# A helical minibinder against a DRTGG domain-containing protein

An isoleucine on a target helix sits at the centre of this site, flanked by glutamates and close to a second helix that offers a leucine and a pair of serines. The target is the DRTGG domain-containing protein from Candidatus Aerophobetes, and the binder is an 82-residue minibinder. All structures, gains and losses described here are computed estimates, not measurements.

Target sequence: MNLAKIKEILKADLIVGSSLEREIKMICACDLMSDVLSCVQTRFSSLLLTNLIHPQTVRTAEIAEIPAICFMRGKEPQDLTMDLAKKNDIVLLSTSFSLYEASGRLYEEGLPGCSEYREAK

Starting binder: SKAREAEANRMFLQLLKLIKQRFERAGQQAIAADIRAVIEGFRGVKQGMRRVRAVVKKHEGQISEKQRNLLDASKAISEDMQ

Binder helix 1 runs from target Ser34 past Leu37 and Ile63 to Glu65, while helix 4 follows the target from Gln56 to Ile63. Each candidate is made from, and compared with, the best design so far, called the parent. Mutations always refer to binder residues.

## The charged edge and the nonpolar centre

For Arg25Tyr, the predicted affinity shows a steep decline from the parent. Binder Arg25 forms a salt bridge with target Glu65, which a neutral tyrosine cannot replace. Losing that pairing may be the cause, but the candidate cannot be placed reliably on the target, so its new contacts are unknown.

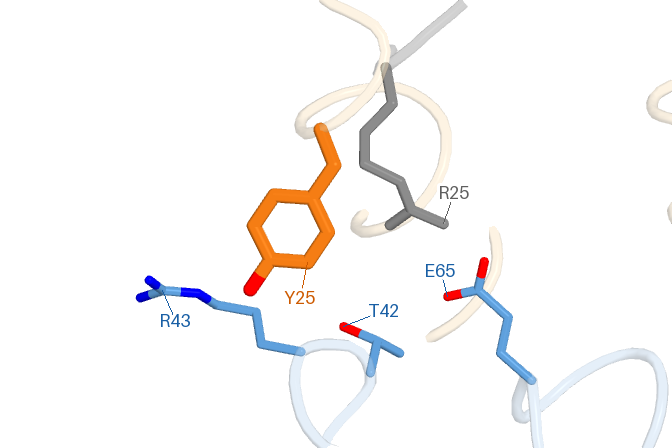
Arg25Tyr, with the old side chain in gray, the new one in orange, and target Thr42, Arg43 and Glu65 in blue. Only one of the repeated predictions is pictured each time, with dashes for its possible hydrogen bonds; the text goes by what most predictions agree on, which may be fewer bonds.

The Ile77Ser change seems to hurt modelled binding badly. On helix 4, Ile77 rests against target Gln56, Arg59 and Thr60. Serine trades that packing for a backbone hydrogen bond to Gln56, and binder Met11 loses touch with target Ser34. A small polar side chain probably leaves too much of this surface uncovered.

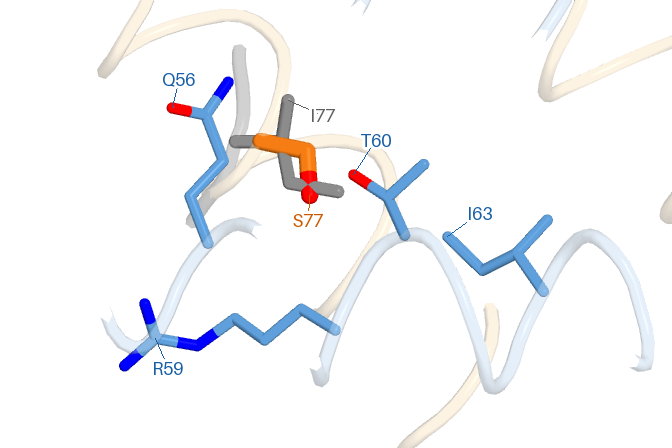
Ile77Ser beside target Gln56, Arg59, Thr60 and Ile63.

With Leu18Gln, binding to the target drops, per the model. Leu18, on helix 1, lies against target Ile63 and Ala64, whereas glutamine reaches only Ile63. Its flexible amide gains no hydrogen bond to the target, so it likely pays for entering a nonpolar patch and gets nothing back.

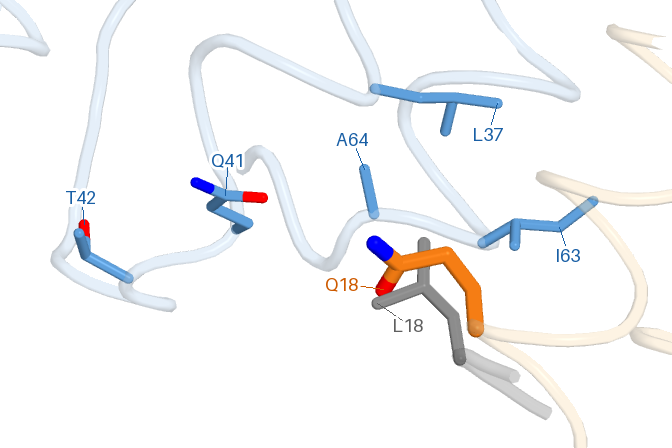
Leu18Gln with target Leu37, Gln41, Thr42, Ile63 and Ala64.

## Helix 4, from target Gln56 to Ile63

The computed binding call for Leu70Ile/Asp80His is a loss. Binder Leu70 touches target Glu62 and Ile63, but isoleucine, which branches closer to the backbone, keeps only Glu62. His80 sits against target Gln56 as the aspartate does. The missing Ile63 contact is a plausible cause, though the two mutations cannot be separated here.

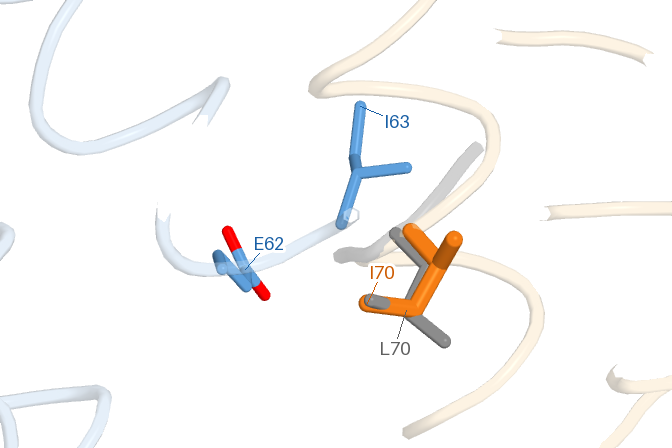
Leu70Ile next to target Glu62 and Ile63.

Introducing Lys66His into the binder lowers its predicted affinity. Lys66 has no lasting contact with the target. Histidine just grazes target Glu62 and Asn88, while binder Ile19 comes to rest on target Ile63. These added contacts do not explain the decline.

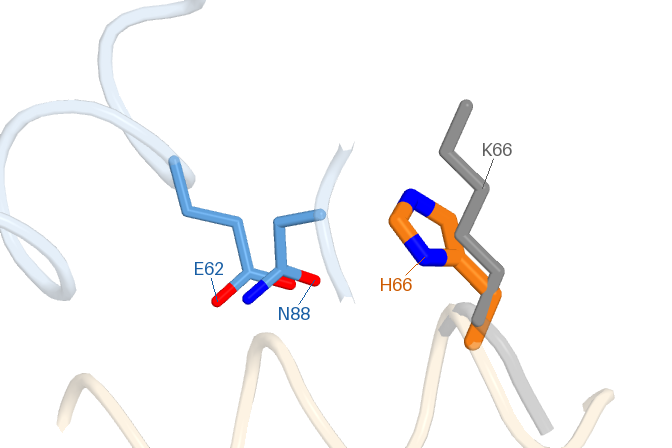
Lys66His with target Glu62 and Asn88.

Grafting Asp80Gln onto the parent loosens its modelled grip. Both side chains lie against target Gln56, and glutamine adds a hydrogen bond to it, so the contacts again offer no explanation. In general, a hydrogen bond near solvent can be worth little, because water already satisfies both partners.

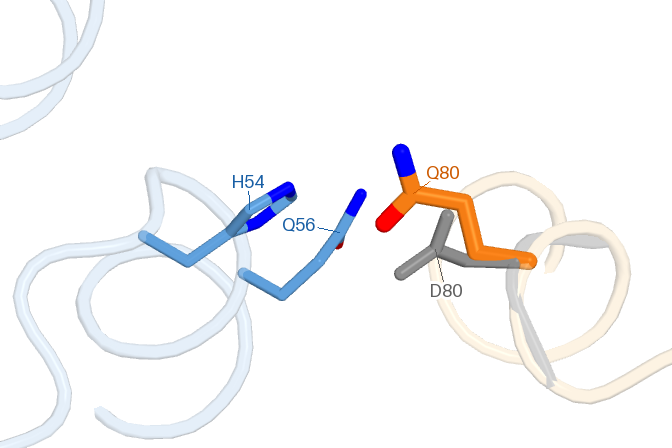
Asp80Gln near target His54 and Gln56.

## The target's serine patch and glutamate rim

The affinity estimate for Gln14Met/Ala73Lys is a decline from the parent. On helix 1, Gln14 touches target Leu37 and hydrogen-bonds to Ser38; methionine drops the bond and lies across Ser34, Leu37 and Ser38. On helix 4, Ala73 meets target Arg59 and Ile63; lysine keeps Ile63 but exchanges Arg59 for a salt bridge with Glu62.

The effects spread. Binder Glu7 gains a hydrogen bond to the target Ser34 backbone, and binder Met11 reaches target Thr60. However, binder Leu18 leaves target Ala64, binder Arg22 loses its bond to the target Glu62 backbone and its packing against Glu65, and binder Arg25 nears the like-charged target Arg43. These disturbances may outweigh the gains, but neither mutation can be blamed alone.

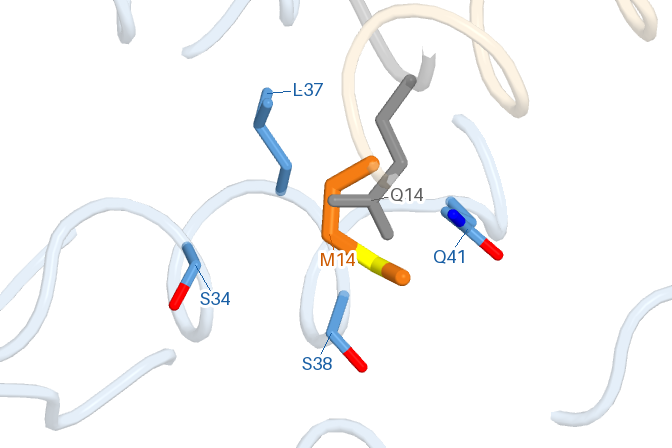
Gln14Met among target Ser34, Leu37, Ser38 and Gln41.

The Arg22Leu change appears to hurt predicted binding. Arg22, on helix 1, donates hydrogen bonds to the backbone of target Glu62 and Ile63 and forms a salt bridge with Glu65. Leucine merely leans on Glu65. Binder Ile19, Lys66 and Met81 pick up contacts while Ala73, Ala76 and Asp80 shed some, a rearrangement that apparently cannot replace arginine's polar network.

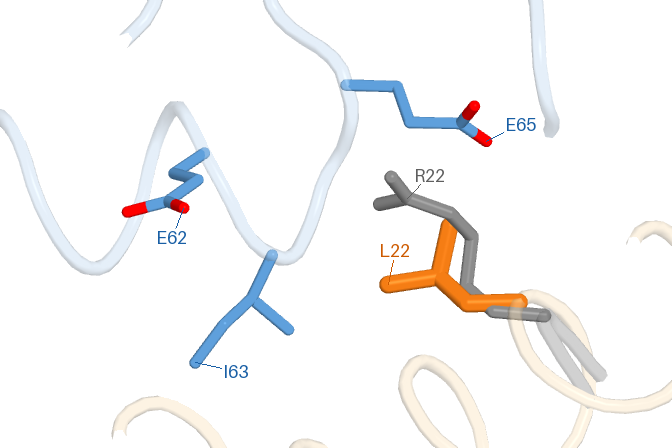
Arg22Leu facing target Glu62, Ile63 and Glu65.

With Gln14Leu, binding rises, per the model, and this candidate becomes the parent. Leucine gives up glutamine's hydrogen bond to target Ser38, keeps Leu37 and adds Ser34. One helical turn away, binder Arg10 now settles against target Ser34, hydrogen-bonds to it and forms a salt bridge with Asp35. The benefit probably combines better nonpolar cover with this newly engaged arginine.

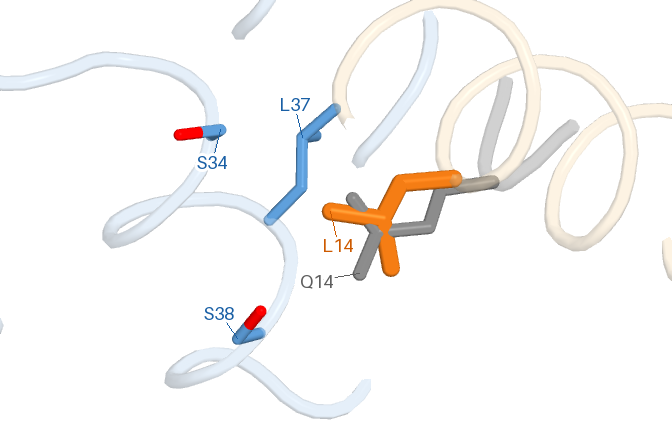
Gln14Leu with target Ser34, Leu37 and Ser38.

## Helix 4 packing and the start of helix 1

For Leu70Phe, the computed verdict is a large loss. Leucine spans target Glu62 and Ile63, while phenylalanine holds only Ile63. Binder Ile77 also slips off target Gln56, although binder Leu14 gains target Ser38. The rigid ring may fit this spot poorly and shift how helix 4 sits.

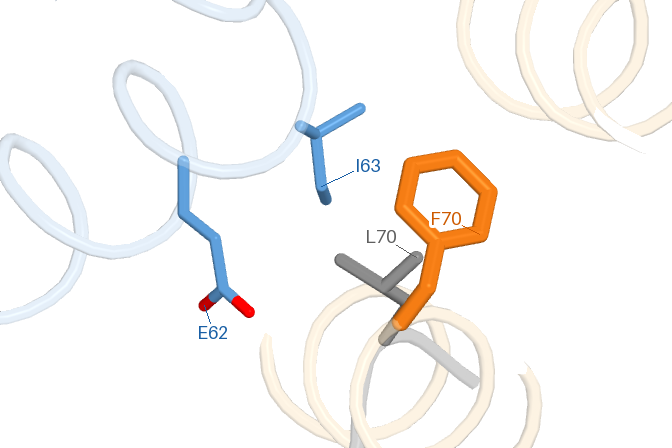
Leu70Phe beside target Glu62 and Ile63.

Introducing Ile77Val lowers the expected affinity. Valine, one carbon smaller, retains target Gln56 and Arg59 but no longer reaches Thr60. The penalty is milder than that of serine on the earlier parent, which suggests that nonpolar bulk matters here by degrees.

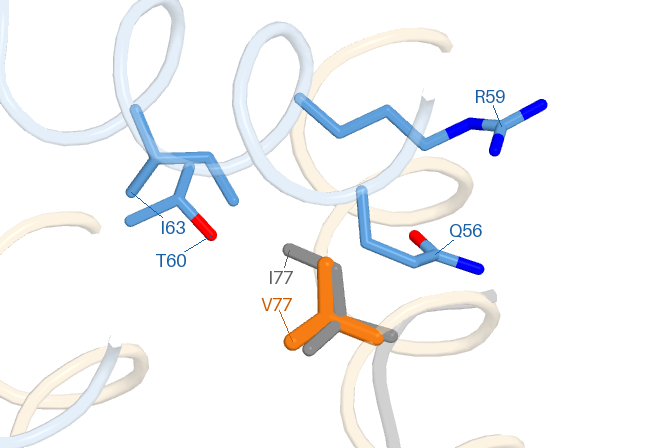
Ile77Val with target Gln56, Arg59, Thr60 and Ile63.

Grafting Glu7Lys/Ser74Ala onto the parent greatly loosens its predicted grip. In the parent, Glu7 touches target Leu32 and hydrogen-bonds to Ser34; lysine finds no stable partner. Binder Arg10 also loses its packing against target Ser34, its salt bridge with Asp35 and a hydrogen bond to Ser38. Position 74 only brushes target Ile63 as either serine or alanine. A new positive charge may displace the nearby Arg10, but neither mutation is tested alone.

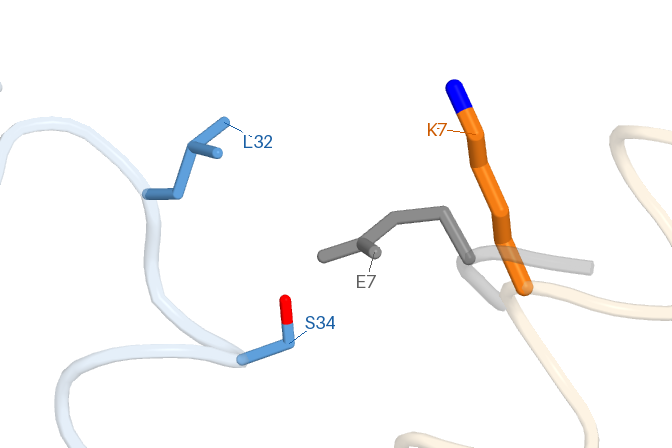
Glu7Lys near target Leu32 and Ser34.

For Arg10Lys/Leu70Gly, the computed affinity marks a sharp decline from the parent. Lysine stays against target Ser34 but lacks arginine's hydrogen bonds to Ser34 and Ser38 and its salt bridge with Asp35. Gly70 abandons target Glu62 and scarcely meets Ile63, and glycine also tends to weaken helices. Either mutation could be costly, and a new salt bridge from binder Arg22 to target Glu62 does not compensate.

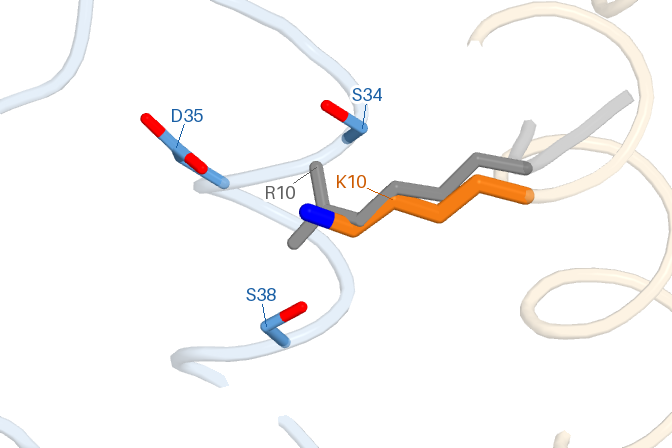
Arg10Lys with target Ser34, Asp35 and Ser38.

## Between target Leu37 and Ile63

The Leu18His change seems to help modelled binding, and it is carried forward with Leu14. In the parent, Leu18 contacts target Leu37, Ile63 and Ala64. Histidine lets go of Ile63, keeps the others and adds a hydrogen bond to the Leu37 backbone. Unlike the glutamine tried earlier, the ring appears to preserve packing while finding a partner for its polar group.

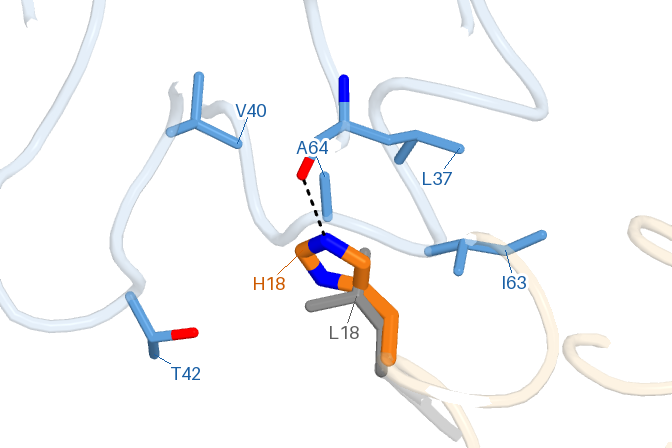
Leu18His among target Leu37, Val40, Thr42, Ile63 and Ala64.

With Leu15Trp, binding drops steeply, according to the model. Binder Leu15 bridges target Leu37 and Ile63, but tryptophan meets only Ile63. Binder Ala73 loses target Arg59 and Ile63, and binder Arg10 loses its bond to target Ser38, although Leu14 and His18 gain some contact. The large indole probably wedges the surfaces apart.

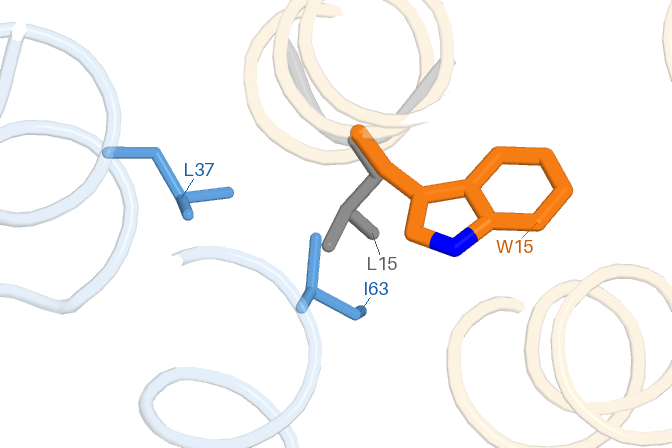
Leu15Trp next to target Leu37 and Ile63.

## Helix 4 away from the contact surface

The predicted binding call for Glu65Pro/Leu71Phe is a gain, and both mutations are kept. Neither binder position holds a steady contact with the target before or after, but binder Arg25 gains a hydrogen bond to target Thr42. Proline might steady the start of helix 4, or phenylalanine might adjust the binder's internal packing. The contacts settle neither the mechanism nor which mutation matters.

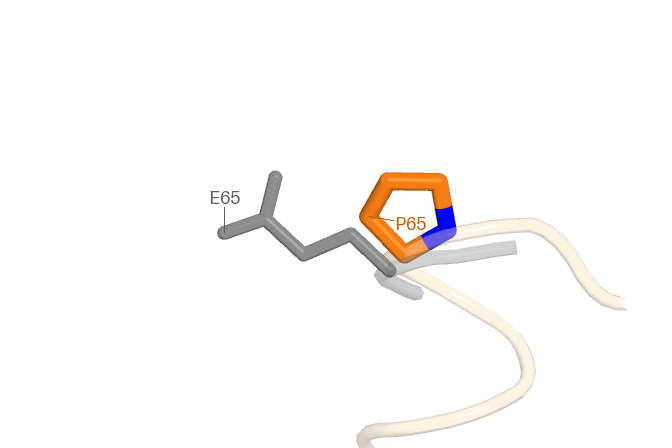
Binder mutation Glu65Pro, with no target residue close enough to be drawn.

## The whole interface

The best design overall is Gln14Leu/Leu18His/Glu65Pro/Leu71Phe. It is predicted to bind far better than the starting binder, and its interface is modelled with confidence.

Final binder: SKAREAEANRMFLLLLKHIKQRFERAGQQAIAADIRAVIEGFRGVKQGMRRVRAVVKKHEGQISPKQRNLFDASKAISEDMQ

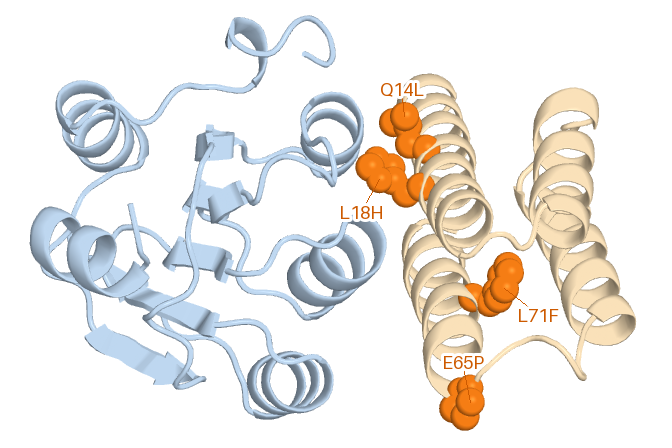
The final complex, with the target in pale blue, the binder in pale orange and the side chains that differ from the start as orange spheres.

The predictions favor a centre of medium-sized nonpolar side chains over target Leu37 and Ile63, supplied by binder Met11, Leu14, Leu15 and Leu70. Along helix 4, Ala73, Ala76 and Ile77 cover target Arg59, and Ile77 and Asp80 meet target Gln56. At binder position 18, histidine fares best of the residues tried, combining packing with a hydrogen bond to the target backbone.

Around that centre, they favor polar anchors, chiefly arginines. Binder Arg10 engages target Ser34, Asp35 and Ser38, with binder Glu7 alongside on Ser34. At the other end, binder Arg22 and Arg25 pair with target Glu65 and hydrogen-bond to the Glu62 and Ile63 backbone and to Thr42, respectively.

The predictions argue against aromatic bulk at binder positions 15 and 70, smaller side chains at 77, uncharged replacements at 22 and 25, glutamine at 18 or 80, and histidine at 66. Lysine at 7, 10 or 73 is suspect, though seen only in paired mutations. An extra hydrogen bond or salt bridge does not by itself raise predicted affinity, so each mutation is best judged together with what its neighbours gain or lose.